Scientist: The target is a YgiT-type zinc finger domain-containing protein from Cyanophyceae: MLPISQCIICSGNLKEQKLTEIVRGAGNTATLTVEALVCQKCGERYYHADVVRKLEEIKAKLERQDTDDFVLVGQSFSVN

The starting binder is a nanobody: QVQLQESGGGLVQAGGSLRLSCAASGNTSNIYFMGWYRQAPGKERELVAGIFSDGSTKYADSVKGRFTISRDNAKNTVYLQMNSLKPEDTAVYYCAVASLDPSLGGRNVFYWGQGTQVTVSS

Predicted complex (target, then binder):
Amino acid sequence: MLPISQCIICSGNLKEQKLTEIVRGAGNTATLTVEALVCQKCGERYYHADVVRKLEEIKAKLERQDTDDFVLVGQSFSVN
Amino acid sequence: QVQLQESGGGLVQAGGSLRLSCAASGNTSNIYFMGWYRQAPGKERELVAGIFSDGSTKYADSVKGRFTISRDNAKNTVYLQMNSLKPEDTAVYYCAVASLDPSLGGRNVFYWGQGTQVTVSS
Repeated sequence: MLPISQCIICSGNLKEQKLTEIVRGAGNTATLTVEALVCQKCGERYYHADVVRKLEEIKAKLERQDTDDFVLVGQSFSVN
Repeated sequence: QVQLQESGGGLVQAGGSLRLSCAASGNTSNIYFMGWYRQAPGKERELVAGIFSDGSTKYADSVKGRFTISRDNAKNTVYLQMNSLKPEDTAVYYCAVASLDPSLGGRNVFYWGQGTQVTVSS
């Protein structure tokens, strides 16, 4: 299952974990849960290309405001 | 996306040599690490050797002095020269590549091959 077990930076153990990721585009933010390899020593996160492709697709949807299938969860405000 | 093509595995007698190759193609401009992991039966995968974009290298203690990693930057190809092979080097060897995705704020993306078998007979 795990393709690699040691962090390339610090040689610590990598574990597959579910993470909440944030994607921004066109002034909006989307969140989703993805799987990543996380170094248990240094905290570095490594993503498989399939996950990155999904995040890139979500970013593109935000940029073109194609969010009809997203669930609104809150608002952000700019402060002067 | 990055595609990896591995070659060079096989069966060799103890004391022999093999040279593994891994060619990266596709979106290679942000690759900062190329290297090899291995997994012997019943054991966890371990980092064998790696080379970073600044030229620095990393080796497992068990292979130091016997294995040499090198890279042809023009071909985006990493090579692992394996000399003085021992039966305990028997494993599946996986090419691994790390890159940064600039469109997502520099998130680390990891790619790996399907693996190539190295078998060292006594």

Where do they meet?

Colleague: The binder's CDR1, CDR2 and framework gather around target Ile4 and Ile8. CDR3 pairs with the target strand at Tyr47 and reaches the helix carrying Val52, Leu55 and Glu56. Numbering is sequential along each chain, not an antibody scheme. The structures, and each mutation's effect on binding, are computed rather than measured.

Scientist: What does S103R do in CDR3? The serine hydrogen-bonds to target Glu56.

Colleague: It is predicted to be tolerated, with no gain, so the parent, our best design so far, stays. Arginine forms a salt bridge with Glu56, perhaps just trading one polar contact for another.

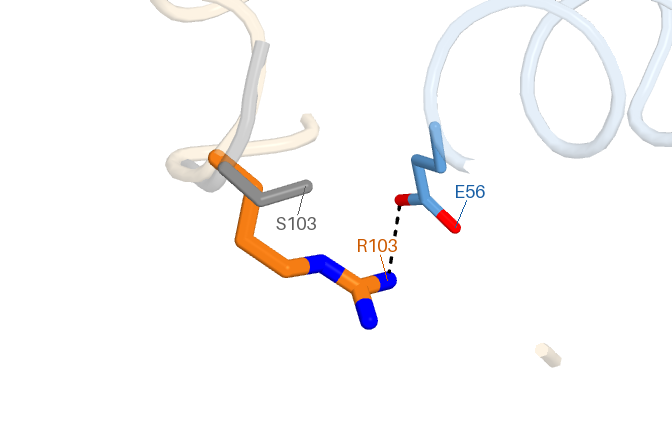
S103R beside target Glu56, with the old side chain gray, the new one orange and target residues blue. Throughout, dashed lines are the polar contacts of just the one model drawn; the text goes by what most predictions agree on, which may be fewer bonds.

Scientist: And L104I with N108T? In CDR3, Leu104 rests on target Val52, Leu55 and Glu56. Asn108 hydrogen-bonds to target Glu44, touches Tyr46 and pairs backbones with Tyr47.

Colleague: Predicted binding is about the same, and neither is kept. Isoleucine still reaches Val52 and Leu55, and threonine preserves asparagine's contacts, which probably explains the tolerance.

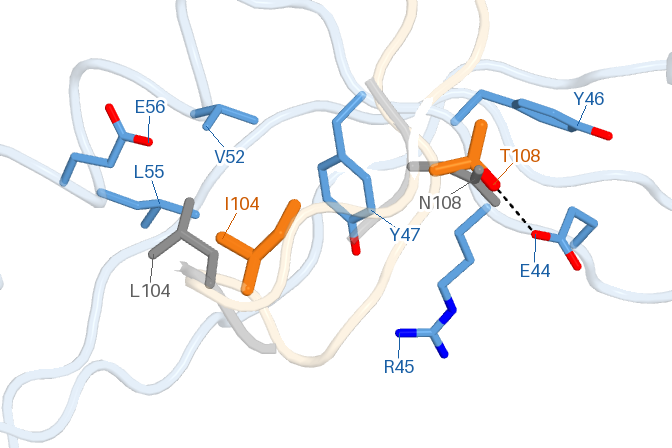
L104I and N108T with target Glu44, Tyr46, Val52 and Leu55.

Scientist: CDR3's Ala98 only grazes target Ile8. What about A98F?

Colleague: This design is predicted to bind far more tightly and becomes the parent. The ring lies against target Ile4, Ile8 and Tyr46. It likely fills a hydrophobic gap, outweighing the loss of framework hydrogen bonds to target Ser5 and Gln6.

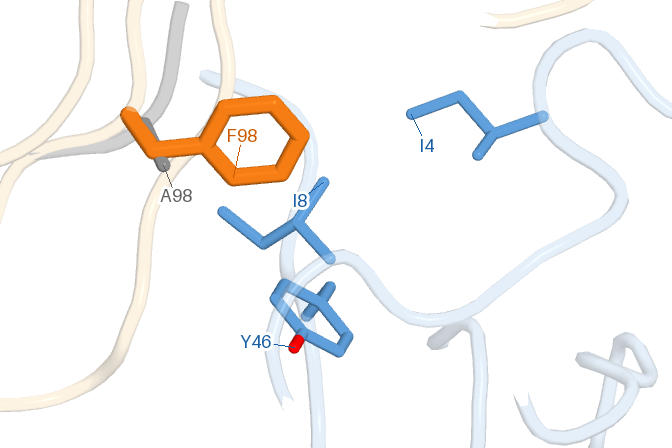
A98F with target Ile4, Ile8 and Tyr46.

Scientist: How do D101Y and R107V fare in CDR3? Asp101 sits near the like-charged target Glu56. Arg107 forms a salt bridge with target Glu21, bonds to Ile22's backbone and touches Tyr47 and Leu55.

Colleague: The design is predicted to bind worse. Tyrosine contacts target Val52 and hydrogen-bonds to Glu56, but valine retains only Tyr47. Losing arginine's reach may cost more than tyrosine adds, though their effects aren't separated.

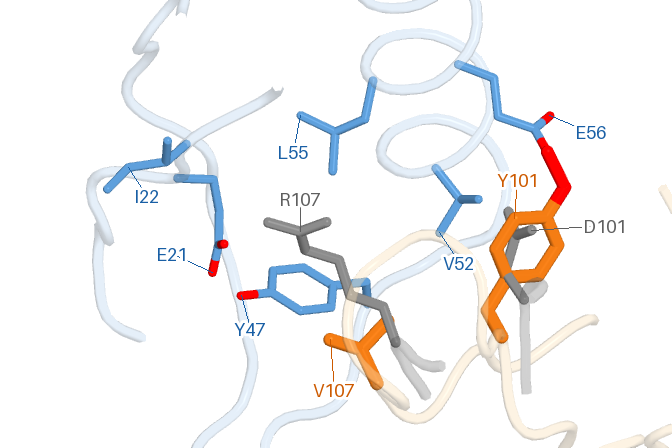
D101Y and R107V with target Glu21, Tyr47, Val52 and Glu56.

Scientist: In CDR1, Phe33 leans on target Ile8. What happens with F33P?

Colleague: It is predicted to be very damaging. Proline still touches Ile8, so that contact doesn't explain it. Removing the aromatic ring or constraining the backbone might reshape the loop.

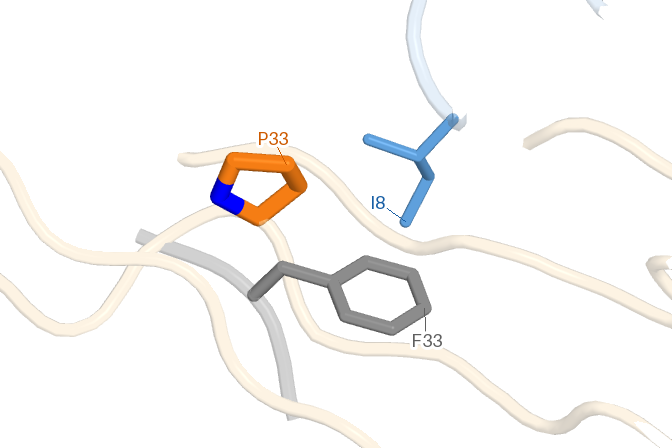
F33P beside target Ile8.

Scientist: What about N108Y, replacing the asparagine that bonds to target Glu44?

Colleague: The binder is predicted to bind far more weakly. Tyrosine touches target Ile9, Glu44 and Tyr46, but the Glu44 hydrogen bond disappears, and neighbouring binder Arg107 loses contacts. A small polar group seems to suit this spot better than a ring.

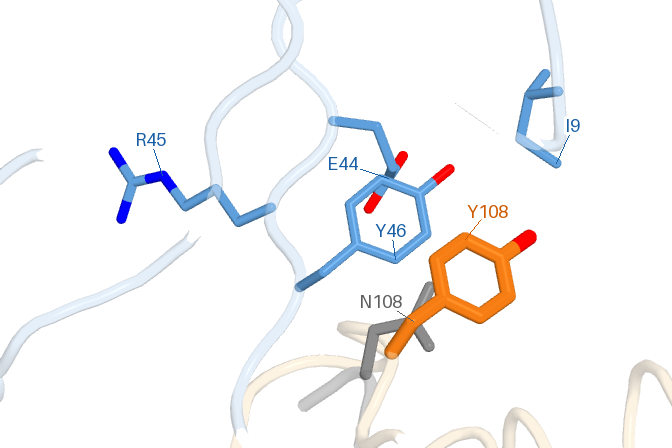
N108Y with target Ile9, Glu44, Arg45 and Tyr46.

Scientist: And L104I alone, where leucine meets target Val52, Leu55 and Glu56?

Colleague: It is predicted to be tolerated, and the parent stays. Isoleucine touches the same residues, suggesting that this helix face accepts either shape of a similarly sized hydrophobic side chain.

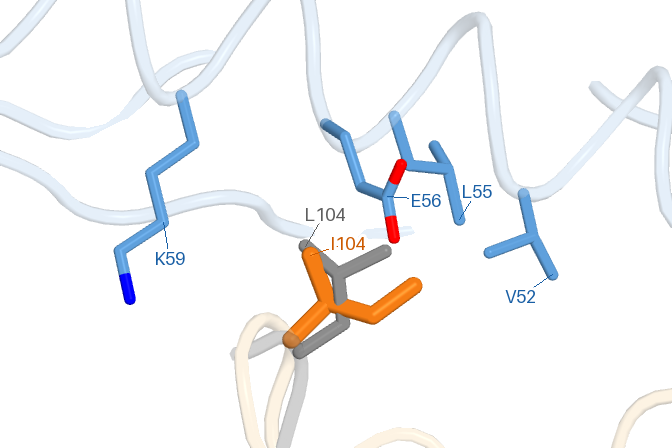
L104I with target Val52, Leu55, Glu56 and Lys59.

Scientist: Suppose that helix contact and the Glu44 partner change together, as L104V and N108V?

Colleague: That design is predicted to bind worse. Binder Val104 leaves the helix for target Tyr47. Val108 keeps backbone pairing but cannot hydrogen-bond to Glu44 through its side chain, and binder Arg107 loses its salt bridge. Either mutation could be responsible.

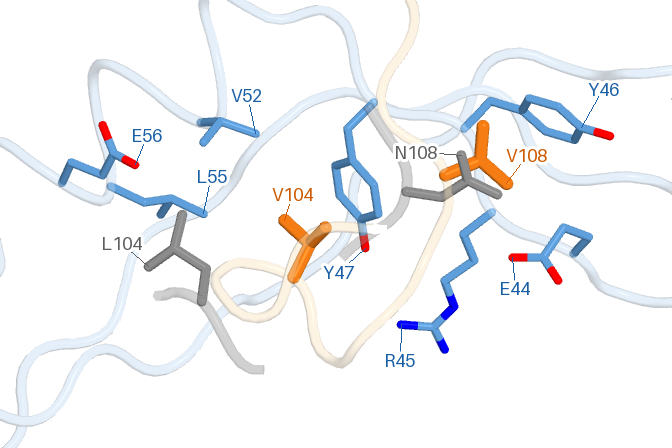
L104V and N108V with target Glu44, Tyr47, Val52 and Leu55.

Scientist: CDR3's Val109 sits against target Ala49 and Val52. What does V109D do?

Colleague: Predicted binding is much weaker. Aspartate keeps only Val52, and binder Leu104 loses part of its helix contact. Putting a charge on this nonpolar patch probably costs hydration without supplying a partner.

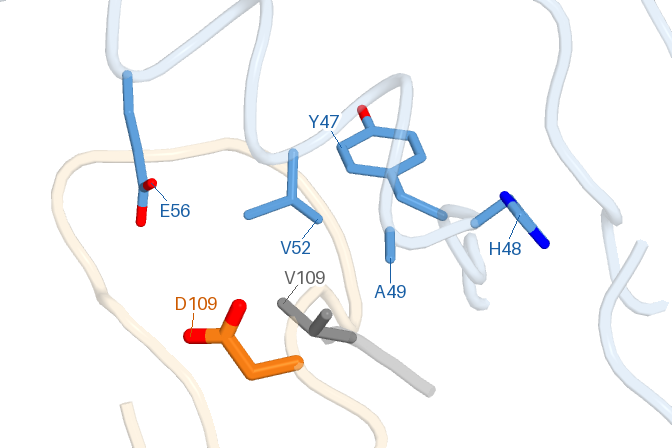
V109D with target Ala49, Val52 and Glu56.

Scientist: And Y111R, at the CDR3 tyrosine touching target Ala49?

Colleague: It is predicted to be damaging. Arginine also touches Ala49, so the contacts give no clear reason. An aromatic ring may cover that surface or support the loop better.

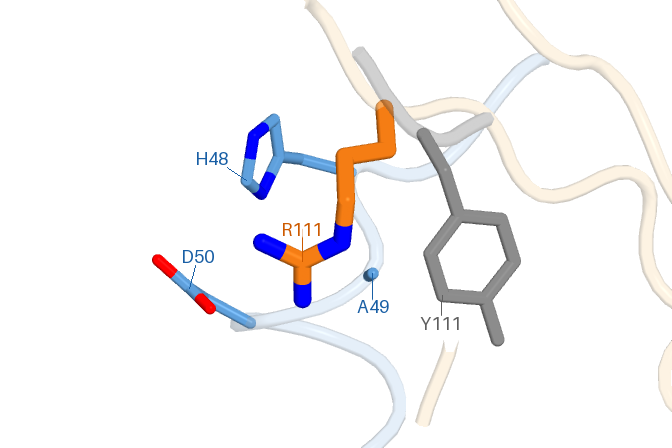
Y111R with target His48, Ala49 and Asp50.

Scientist: What about D101S with S103R? Asp101 is still near target Glu56, while Ser103 now just brushes Glu56 and Lys59.

Colleague: Together they are predicted to be advantageous, and both join the parent. Serine makes little contact, while arginine lies along target Lys59 and forms a salt bridge with Glu63. Removing a negative charge and adding a positive one plausibly suits these glutamates. S103R alone was neutral on an earlier parent, but D101S isn't isolated, so the credit belongs to the pair.

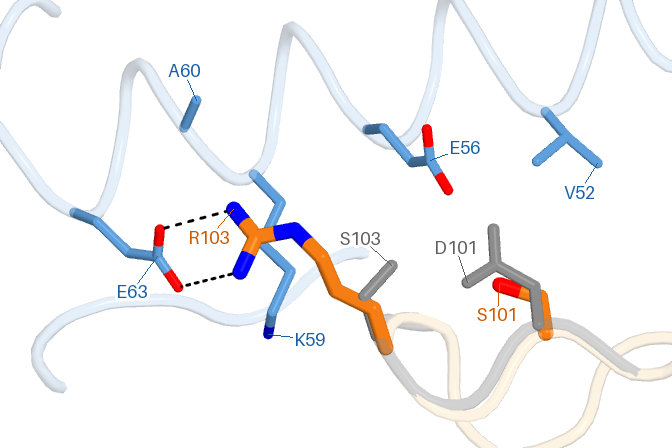
D101S and S103R with target Glu56, Lys59 and Glu63.

Scientist: How about N108Y with V109I? The asparagine bonds to target Glu44, and the valine covers Ala49 and Val52.

Colleague: This design is predicted to bind far worse. Isoleucine preserves valine's contacts, while tyrosine again gives up the Glu44 hydrogen bond. Given its result alone, N108Y is the likelier cause.

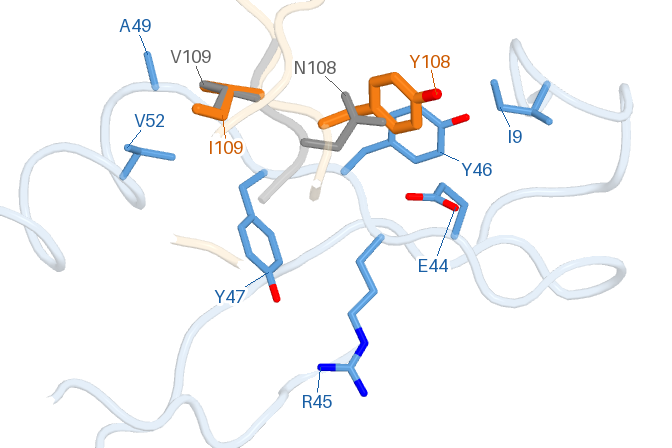
N108Y and V109I with target Glu44, Tyr46, Ala49 and Val52.

Scientist: And N108I, at that same asparagine beside target Glu44 and Tyr46?

Colleague: It is predicted to be highly damaging. Isoleucine touches both and keeps the backbone pairing, but lacks the Glu44 hydrogen bond. Threonine, similarly branched, kept that bond in a tolerated design, which points to the polar group as important.

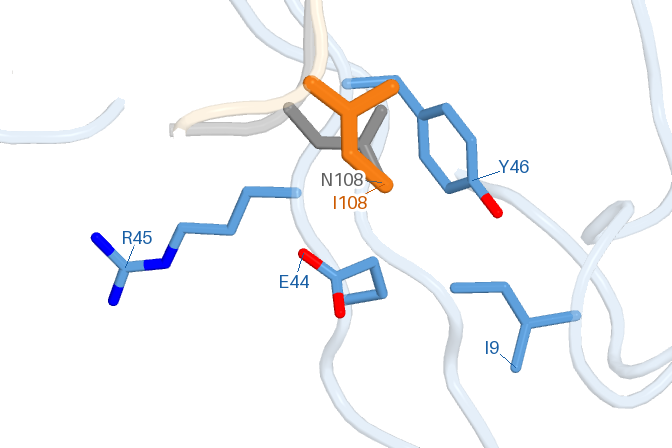
N108I with target Ile9, Glu44, Arg45 and Tyr46.

Scientist: CDR1's Tyr32 lightly contacts target Ile8 and Tyr46. What follows from Y32E?

Colleague: The design is predicted to bind much more weakly. Glutamate finds no stable partner, and binder Phe110 loses its backbone bond to target Ala49. Tyrosine's faint contacts hardly explain so large an effect; it may help hold the loops in place.

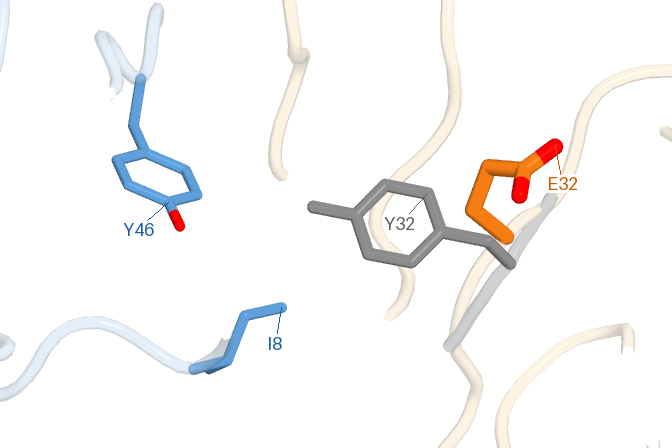
Y32E with target Ile8 and Tyr46.

Scientist: What of F33Y with L104E? Phe33 touches target Ile8, and Leu104 touches Val52, Leu55 and Glu56.

Colleague: Binding is predicted to be far worse. Tyrosine retains Ile8, while glutamate exchanges leucine's contacts for a salt bridge with target Lys59. Lost hydrophobic packing is a plausible cause, although F33Y may contribute.

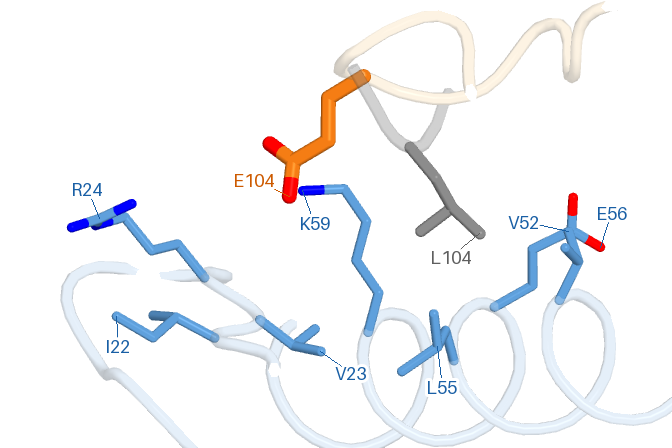
L104E with target Val52, Leu55, Glu56 and Lys59.

Scientist: CDR3's Gly106 has no lasting contact with the target. What does G106L do?

Colleague: It is predicted to bind better and is carried forward. Leucine settles against target Tyr47, which binder Arg107 leaves as its salt bridge switches from target Glu21 to Glu44. Binder Arg103 also gains a salt bridge with Glu56. Covering the aromatic ring and rearranging these charges may both help.

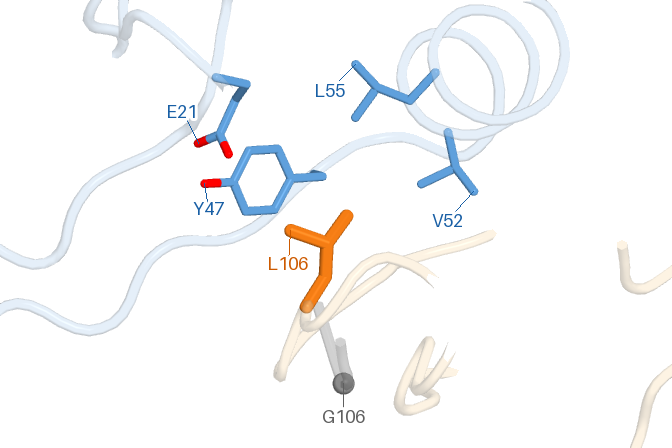
G106L with target Glu21, Tyr47, Val52 and Leu55.

Scientist: And F33I with F110G? Phe33 meets target Ile8. CDR3's Phe110 touches target Leu37, Tyr46, Tyr47 and His48, with backbone bonds to Tyr47 and Ala49.

Colleague: The pair is predicted to be damaging. Isoleucine retains Ile8, though binder Phe52 loses it, and glycine keeps only the backbone bond to Tyr47. Removing the ring at 110 probably leaves a cavity, but neither mutation is isolated.

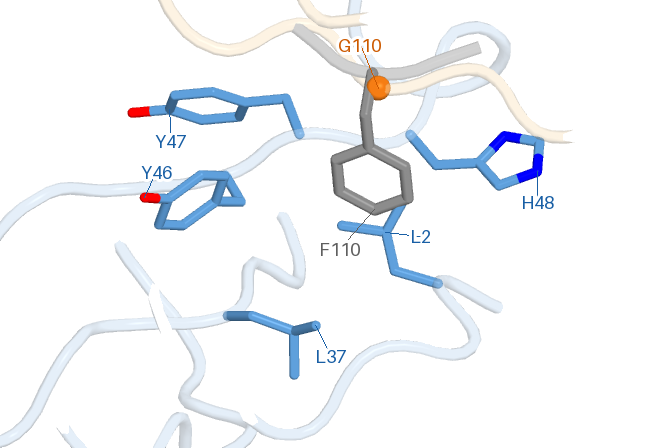
F110G with target Leu37, Tyr46, Tyr47 and His48.

Scientist: Which design is best overall?

Colleague: The one carrying A98F, D101S, S103R and G106L, predicted to bind far more tightly than the start: QVQLQESGGGLVQAGGSLRLSCAASGNTSNIYFMGWYRQAPGKERELVAGIFSDGSTKYADSVKGRFTISRDNAKNTVYLQMNSLKPEDTAVYYCAVFSLSPRLGLRNVFYWGQGTQVTVSS

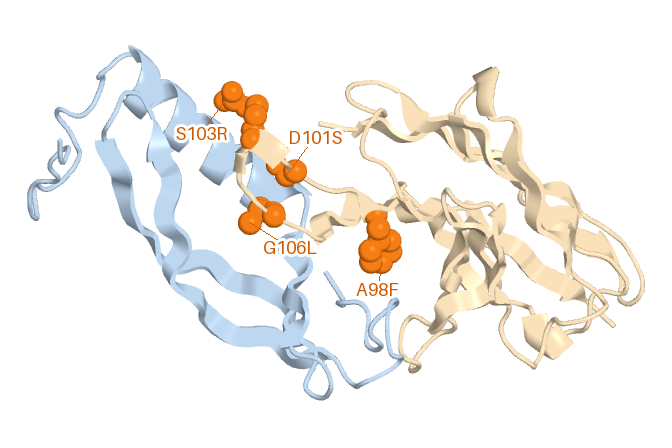
The final complex, with the target pale blue, the binder pale orange and side chains that differ from the start as orange spheres.

Scientist: So what does this target want from a binder?

Colleague: The predictions favor hydrophobic cover around a CDR3 paired with the target strand. That means aromatic binder residues at 33, 98 and 110, around target Ile4, Ile8 and Tyr46, and leucine at 106 against target Tyr47. Facing the helix, they favor leucine or isoleucine at binder position 104, valine at 109, and serine at 101 together with arginine at 103 near the glutamates. Position 108 suits a small hydrogen-bonding partner for target Glu44, such as asparagine or threonine.

They argue against bulky or nonpolar residues at 108, proline at 33, arginine at 111, and acidic residues at 32, 109 and probably 104. The binder's Arg107 and Phe110 also look worth keeping, though that evidence comes from paired mutations.